Antibody Fv design against an antibiotic biosynthesis monooxygenase

The target is an antibiotic biosynthesis monooxygenase from Pseudomonadota.

Target sequence: MTLHAFATITPKPAHFDDARAAICNIVQRTRDETGCLAFNLLENRDQGTLHLSENWADRPALDAHYAKDYTKEVFAQYEDWLAEPVAITFMQAVEVA

Starting Fv, numbered sequentially along each chain: VH: QVQLVQSGAEVKKPGASVKVSCKASGYSFSYVIDHWVRQAPGQGLEWMGRIISIVDDMKYAPRLQDRVTMTRDTSTSTVYMELSSLRSEDTAVYYCARRDGLSSYYWGQGTTVTVSS VL: DVVMTQSPLSLPVTLGQPASISCKSSQSLLDSDGKNYNNWFQQRPGQSPRRLIYETSNRDSGVPDRFSGSGSGTDFTLKISRVEAEDVGVYYCMQSFSGLNTFGQGTRLEIK

Structure prediction before any mutation:
């Protein structure tokens, strides 16, 4: 069963561009992962937030993404850059006839 | 409101290992940072390390890095601290603590580990 | 390692009077973001520790406003404007500058 994930990232204002760049640097590698169906970075500078819209083939594909060294590095960099914890919400597609 | 519940007291001999668990209330895939801190009898607090559970990323205090291992089980919302090659000076209360964002920092009840011959 | 040195180590205080605890780090805790990464913790008798202050001067959730933190670089201060009976315990500073943390040795606050 495919997984849809939506992440909200709220950096400290001084680190907004740092947080943005860290994900930008991994977007293509993430899209190249087996089982990554979509990985889209979005920003709202007025609110100071970054967002990820993600689609994964299954849970093992997402788990493999979290195990990548480059994903681990982003989360380690975020340790002191965030104003709020990363919020990750899992969703299911609504089929429209 | 996060509640951290730790495993029970342990008595160990020198040279053994101990593994302390810390279970969070609720089930979360959110980004959190879990720390381990110990306190020997009559002494102050000593930071041991931290784990970022969602990506299994660890940093350890240099004094302990050769003997400490932190792990997690995301399916049970549990983190673990294992200390090997125990010595009598490792006798302490071991705390887990969770930093949930900037302004929230929660603590477990502590686990007494006694190392005696 | 960054060494955190507290003074005094024992602090008897009269109820209702102010208290002040000093902490000095062996290196600057000021980061490029303009923040000083010093924290203050309280441990009441028989209890787990509790964080009071993060990033030098920000109170944690639920911490009374009689607690305030200040300082920069290597010199940091925790102040209690009016000491209450529930404030008895040991207070620790802790640096979190590089993701490796170090506690001070603690200051025991008592009501005299």
């Amino acid at each position: 069963m495919t997984l849809h994930a939506f992440a909200t990232i709220t950096p400290k204002p001084a680190h907004f561009d740092d947080a943005r760049a860290a994900i930008c640097n991994i977007v293509q590698r993430t899209r190249d992962e087996t089982g990554c169906l979509a990985f889209n970075l979005l920003e709202n500078r007025d609110q100071g937030t970054l967002h990820l819209s993600e689609n994964w083939a299954d849970r093992p594909a997402l788990d493999a993404h979290y195990a990548k060294d480059y994903t681990k590095e982003v989360f380690a960099q975020y340790e002191d850059w965030l104003a709020e914890p990363v919020a990750i919400t899992f969703m299911q597609a609504v089929e429209v006839a | 409101q996060v509640q951290l519940v730790q495993s029970g007291a342990e008595v160990k001999k020198p040279g053994a290992s101990v593994k302390v668990s810390c279970k969070a209330s609720g089930y979360s895939f959110s980004y959190v940072i879990d720390h381990w801190v110990r306190q020997a009898p009559g002494q102050g607090l000593e930071w041991m390390g931290r784990i970022i559970s969602i990506v299994d990323d660890m940093k350890y205090a240099p004094r302990l890095q050769d003997r400490v291992t932190m792990t997690r089980d995301t399916s049970t919302s549990t983190v673990y601290m294992e200390l090997s090659s125990l010595r009598s000076e490792d006798t302490a209360v071991y705390y887990c603590a969770r930093r949930d964002g900037l302004s929230s920092y929660y603590w477990g009840q502590g686990t007494t580990v006694t190392v005696s011959s | 390692d960054v060494v955190m040195t507290q003074s005094p180590l024992s602090l008897p205080v009269t109820l209702g009077q102010p208290a002040s605890i000093s902490c000095k780090s062996s290196q600057s805790l000021l980061d490029s973001d303009g923040k000083n990464y010093n924290n203050w913790f309280q441990q009441r008798p028989g209890q787990s520790p509790r964080r009071l202050i993060y990033e030098t001067s920000n109170r944690d959730s639920g911490v009374p406003d009689r607690f305030s933190g200040s300082g920069s670089g290597t010199d940091f201060t925790l102040k209690i404007s009016r000491v209450e009976a529930e404030d008895v315990g040991v207070y620790y500073c802790m640096q979190s500058f590089s993701g490796l943390n170090t506690f001070g040795q603690g200051t025991r606050l008592e009501i005299k």

All structures and binding effects described here are computed predictions, and none has been measured.

1. The first variant combines heavy I33A, V55L and R99N. In the starting design, heavy I33 rests against target E79, and heavy V55 against target Y66, K72 and F75. Heavy R99 hydrogen-bonds to the backbone of target E79 and forms a salt bridge with target D80. The variant is predicted to bind worse, so the start remains the working design. No reliable binding pose emerges. Lost packing and charge around target E79 and D80 are plausible causes.

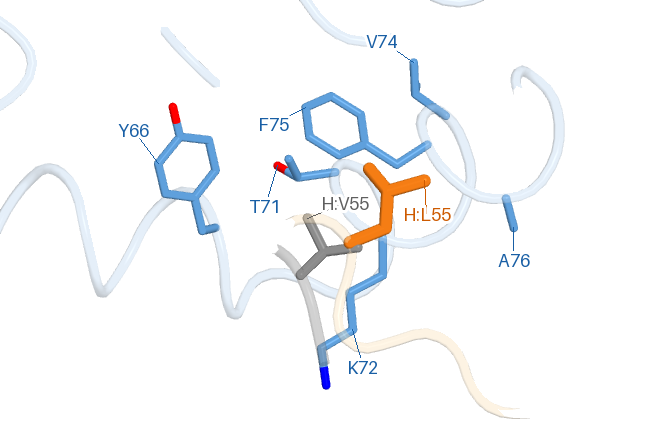
Heavy V55L, overlaid on the earlier pose near target Y66, K72 and F75, with the old side chain gray, the new one orange and target residues blue. Each close-up shows one of several predicted models, with close polar atoms joined by dashes; a bond that most other predictions lack is treated as absent in the text.

2. Heavy Y31M and R99Q come with light Y37N. Heavy Y31 lies against target F75, L82 and V86 and hydrogen-bonds to the backbone of target F75 and E79. Light Y37 hydrogen-bonds to target K12 and touches target D80, the charged partner of heavy R99. This combination ranks lower. Its placement is uncertain, and with several polar contacts altered together, no single edit can be blamed.

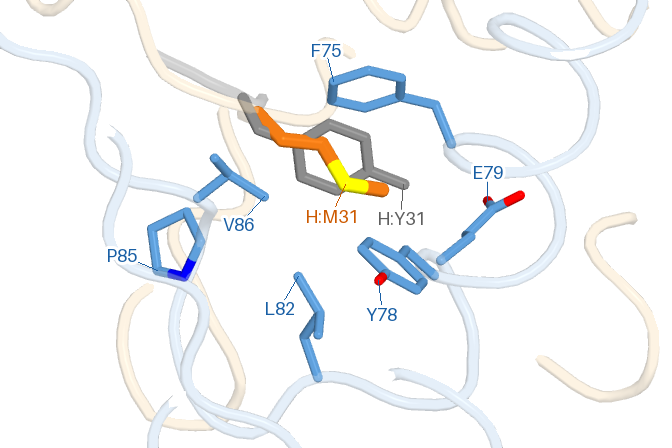
Heavy Y31M beside target F75, Y78, E79 and V86.

3. The edits are heavy I33H, R50Y and L102V. Heavy I33 touches target E79, heavy R50 forms a salt bridge with it, and heavy L102 sits against target K12 and A83. The set is expected to hurt binding. The model settles on no clear pose, perhaps because tyrosine cannot replace the charge of arginine.

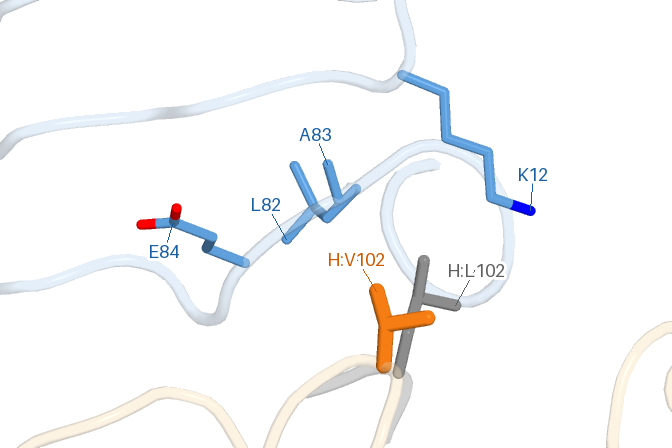
Heavy L102V, overlaid on the earlier pose near target K12 and A83.

4. Heavy Y31W enlarges the ring lying against target F75, L82 and V86, while heavy D56Q and G101M replace residues that only graze target K72 and P85, respectively. By the score, the variant is inferior. Its contacts cannot be assigned with confidence, though crowding by tryptophan and methionine is a reasonable guess.

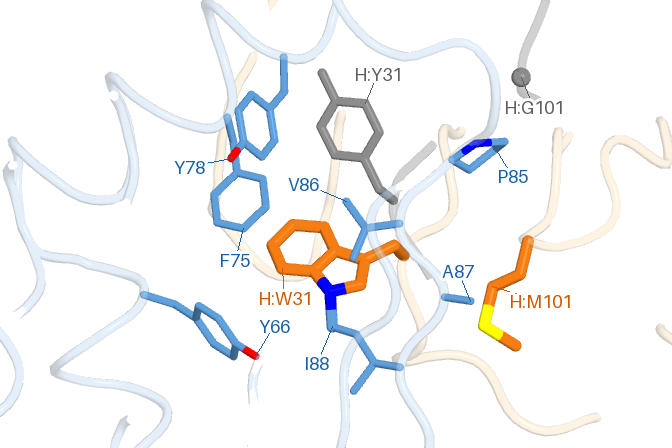
Heavy Y31W and G101M with target F75, Y78, P85 and V86.

5. Light K35L alone replaces a CDR-L1 lysine that has no stable contact with the target. The edit is predicted to improve binding and enters the working design. The leucine merely brushes target K12, so packing explains little. Removing a positive charge near that target lysine may ease repulsion.

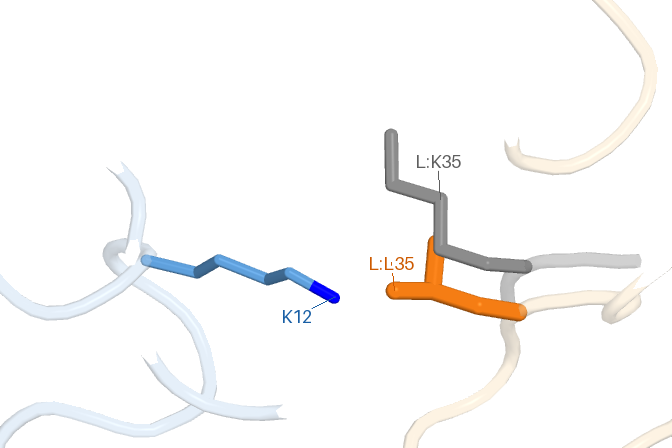
Light K35L near target K12.

6. This variant carries heavy R50N, V55Y and L102F. Heavy R50 pairs with target E79, and heavy V55 fits against target Y66, K72 and F75. Heavy L102 touches target K12 and A83, sharing a backbone hydrogen bond with the latter. The variant ranks far lower, and no dependable pose is found. Losing the salt bridge, forcing rings into spaces suited to smaller groups, or both could be responsible.

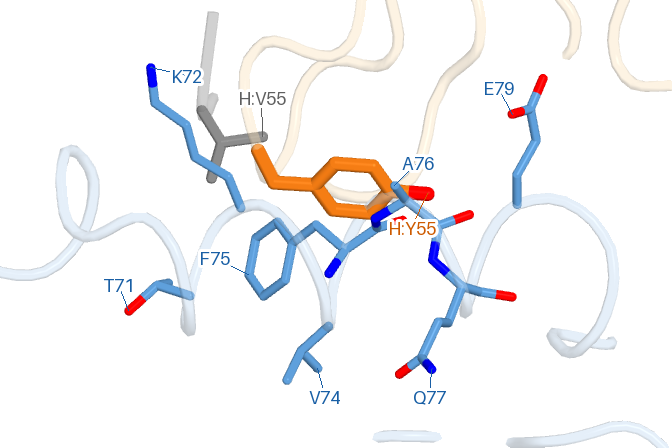
Heavy V55Y, overlaid on the earlier pose near target K72, F75 and A76.

7. Heavy R99L joins light D33K and E55L. Heavy R99 and light E55 form salt bridges with target D80 and K12, respectively, and light D33 hydrogen-bonds to target H15. Together the edits are predicted to impair binding severely. The resulting geometry is unresolved, but leucine can sustain neither salt bridge, which probably leaves target charges without partners.

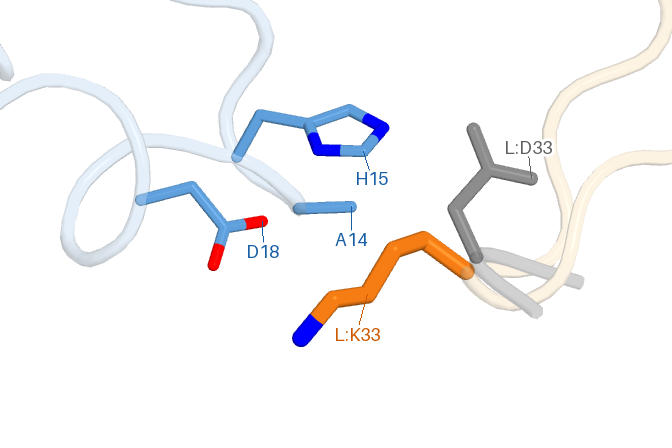
Light D33K with target A14, H15 and D18.

8. Light D33K is now made by itself, replacing the aspartate that touches and hydrogen-bonds to target H15. The variant ranks higher and becomes the working design. The lysine lies along target A14 and H15 and reaches a salt bridge with target D18, while light D31 takes up hydrogen bonding to target H15. Its length and charge both appear to suit this site. The loss in variant 7 therefore probably comes from one or both leucine edits.

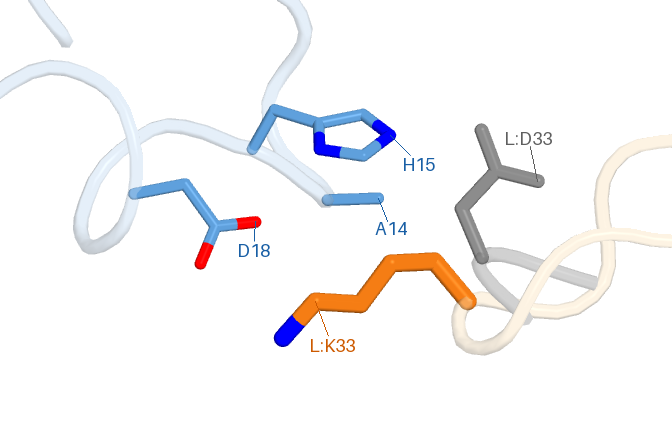
The single edit light D33K beside target A14, H15 and D18.

9. Heavy S30G removes a small side chain from a residue in glancing contact with target V86. Predicted binding is about the same, and the working design keeps serine. Glycine makes a similarly faint contact, suggesting that the hydroxyl contributes little.

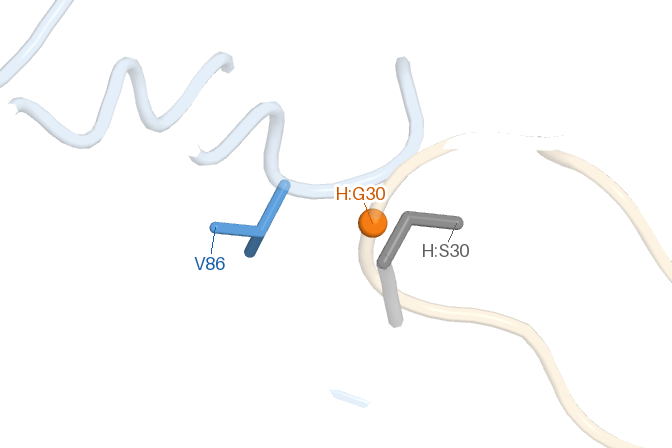
Heavy S30G near target V86.

10. Heavy S30M, I52F and G101Y enlarge residues that only skim the target. Heavy S30 is near target V86, heavy I52 near target F75, A76 and E79, and heavy G101 near target A83, E84 and P85. The variant is predicted to bind far worse and cannot be placed reliably. A light contact need not mean spare room, and the added bulk may clash or distort the loops.

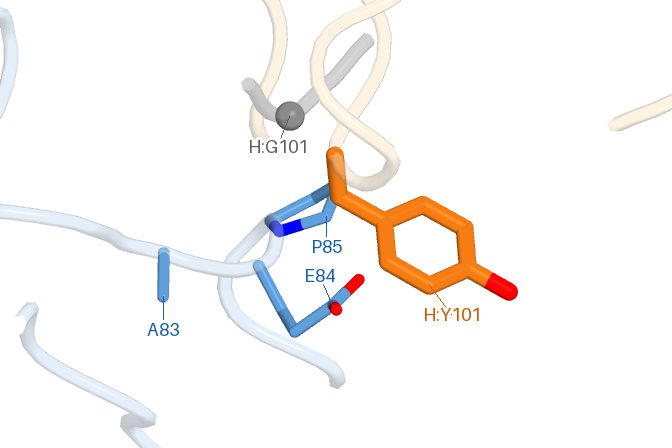
Heavy G101Y, overlaid on the earlier pose near target A83, E84 and P85.

11. Heavy I33E, H35Y and D57G are made together. Heavy I33 presses on target E79, which heavy H35 just reaches, and heavy D57 grazes target K72 and A76. The edits are expected to hurt greatly. There is no trustworthy pose to inspect, but a new carboxylate beside target E79 would likely repel it.

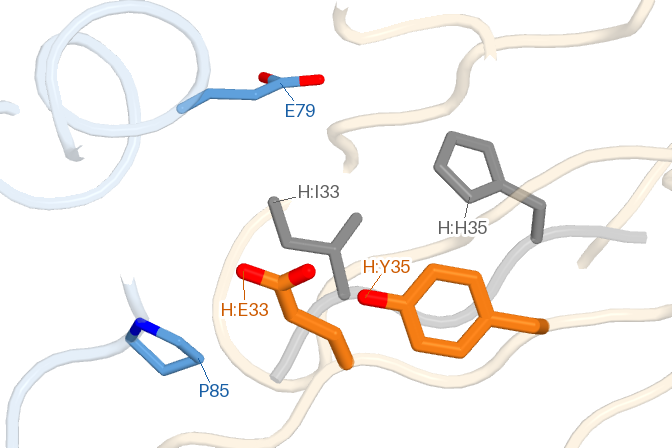
Heavy I33E and H35Y with target E79 and P85.

12. Heavy Y31M and D100E accompany light S98K. Heavy Y31 contacts target F75, L82 and V86 and hydrogen-bonds to the target backbone. Heavy D100 and light S98 lightly touch target P85 and D80, respectively. The variant is superior by the score, and all three edits carry forward. Methionine gives up the tyrosine's hydrogen bonds but nestles among target F75, Y78, E79 and V86. Light K98 hydrogen-bonds through its backbone to target D80, while heavy E100 stays peripheral. Heavy I52 now meets target F75, and light Y37 gains hydrogen bonds to target K12 and the backbone of target D80. A flexible side chain may let the surfaces settle together, although no edit is isolated and heavy Y31M also appears in the lower-ranked variant 2.

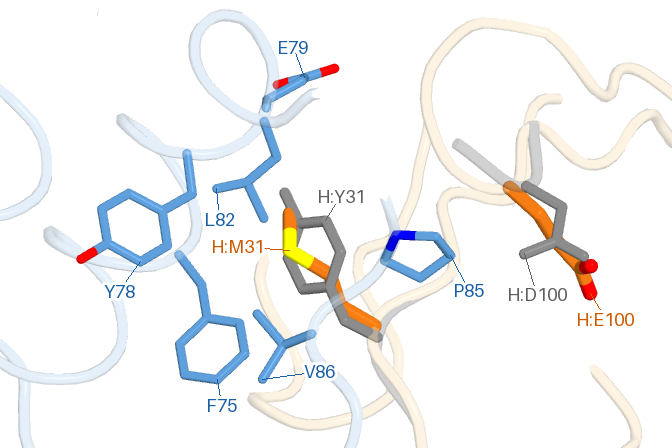
Heavy Y31M and D100E with target F75, Y78, E79, P85 and V86.

13. Heavy F29M and I52V are combined with light Y37F. Heavy F29 lies against target Y66, I88 and F90, and heavy I52 against target F75. Light Y37 hydrogen-bonds to target K12 and the backbone of target D80. The variant ranks far below the working design. Heavy M29 holds no lasting contact, heavy V52 scarcely reaches target F75, and light F37 touches target D80 without hydrogen bonding. Each seemingly conservative edit gives something up, and the losses probably add together.

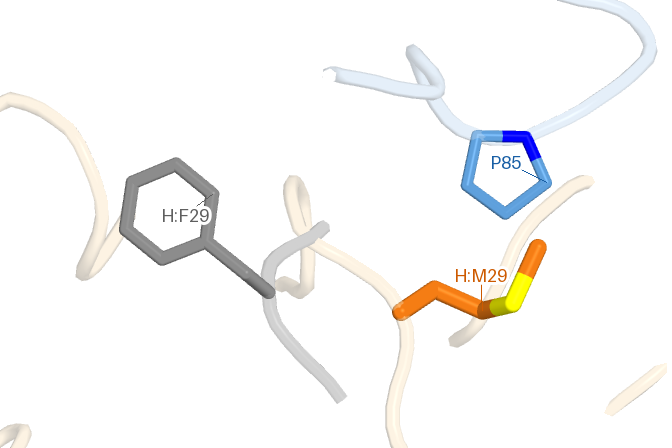
Heavy F29M with target P85, the old binder overlaid on the new pose.

14. Heavy F29M is tried with heavy I33Y and E100Y. Heavy F29 contacts target Y66, I88 and F90, heavy I33 contacts target E79, and heavy E100 brushes target P85. Binding is predicted to be worse. The methionine again disengages, although heavy Y33 packs against target F75 and E79 and hydrogen-bonds to the former's backbone, and heavy Y100 rests on target P85. Elsewhere, heavy H35 gains a hydrogen bond to target E79 while heavy M31 loses target Y78, among other shifts. The new contacts may fail to compensate for the missing phenyl ring, but heavy F29M is not tested alone.

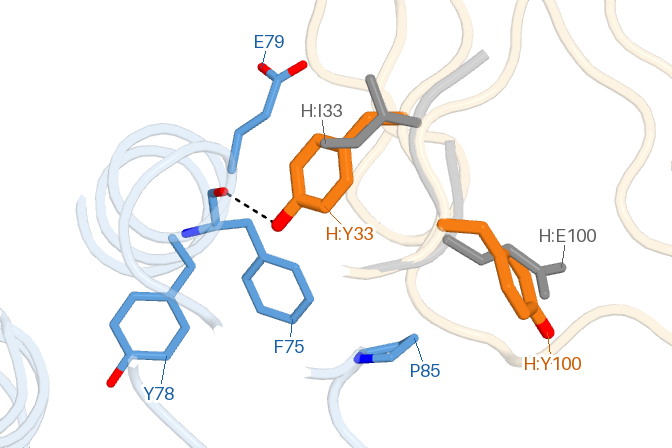
Heavy I33Y and E100Y with target F75, Y78, E79 and P85.

15. Heavy D56A and L102A come with light D60V. Heavy D56 grazes target K72, heavy L102 touches target K12 and A83, and light D60 has no persistent contact. The variant is predicted to bind better and becomes the working design. Heavy A102 keeps the packing and backbone hydrogen bond with target A83 but lets go of target K12. The other edited residues gain no contacts. Heavy R99 adds packing against target E79, and light Y37 loses its hydrogen bond to target K12. These contacts do not clearly explain the gain.

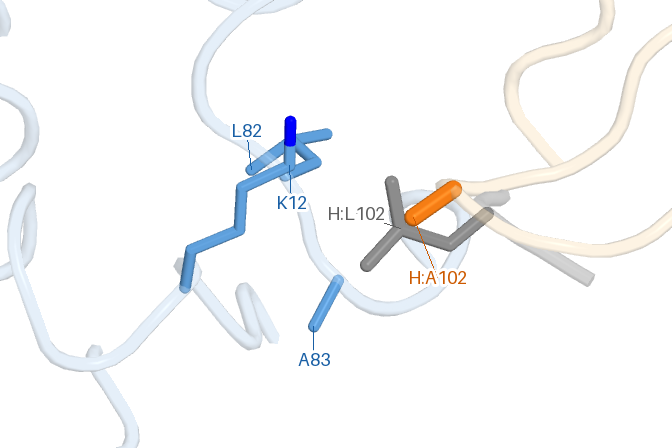
Heavy L102A beside target K12, L82 and A83.

Variant 15 is the best design overall. It carries heavy Y31M, D56A, D100E and L102A with light D33K, K35L, D60V and S98K. It is predicted to bind far better than the start, and its interface is modelled with confidence.

Final sequence: VH: QVQLVQSGAEVKKPGASVKVSCKASGYSFSMVIDHWVRQAPGQGLEWMGRIISIVADMKYAPRLQDRVTMTRDTSTSTVYMELSSLRSEDTAVYYCARREGASSYYWGQGTTVTVSS VL: DVVMTQSPLSLPVTLGQPASISCKSSQSLLDSKGLNYNNWFQQRPGQSPRRLIYETSNRVSGVPDRFSGSGSGTDFTLKISRVEAEDVGVYYCMQSFKGLNTFGQGTRLEIK

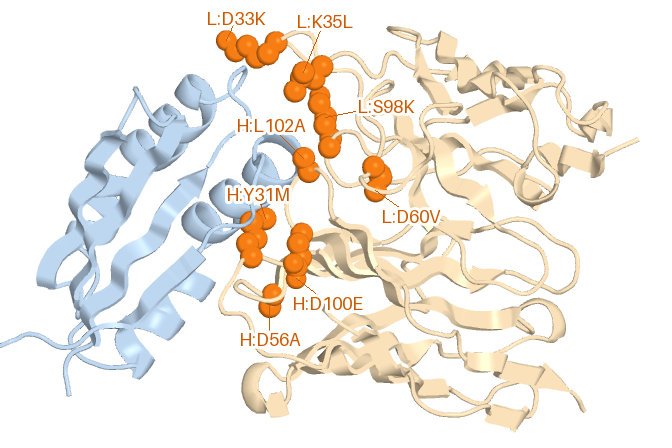
The final complex, with the target pale blue, the binder pale orange and side chains that differ from the start as orange spheres.

Against this target, the predictions favor nonpolar cover for target Y66, F75, Y78, V86, I88 and F90. That means an aromatic ring at heavy 29, methionine at heavy 31, and branched aliphatic side chains at heavy 52, 54 and 55. The backbones of heavy 29, 31 and 102 hydrogen-bond to those of target I88, V86 and A83, respectively, and alanine suffices at heavy 102.

Around target E79 and D80, the predictions favor arginines at heavy 50 and 99, isoleucine at heavy 33, tyrosine at light 37 and a backbone hydrogen bond from light 98. Near target K12, they favor glutamate at light 55 and leucine over lysine at light 35. Lysine is preferred at light 33, along target A14 and H15, although its salt bridge to target D18 is absent from the final model, as is that of heavy R99 to target D80.

The predictions disfavor variants that strip away the charged partners of target E79, D80 or K12, put an acid beside target E79, remove the ring at heavy 29, or add bulk at heavy 52, 55 or 101. Only the preferences at light 33 and 35 rest on single edits, and the others are inferred from combinations and modelled contacts.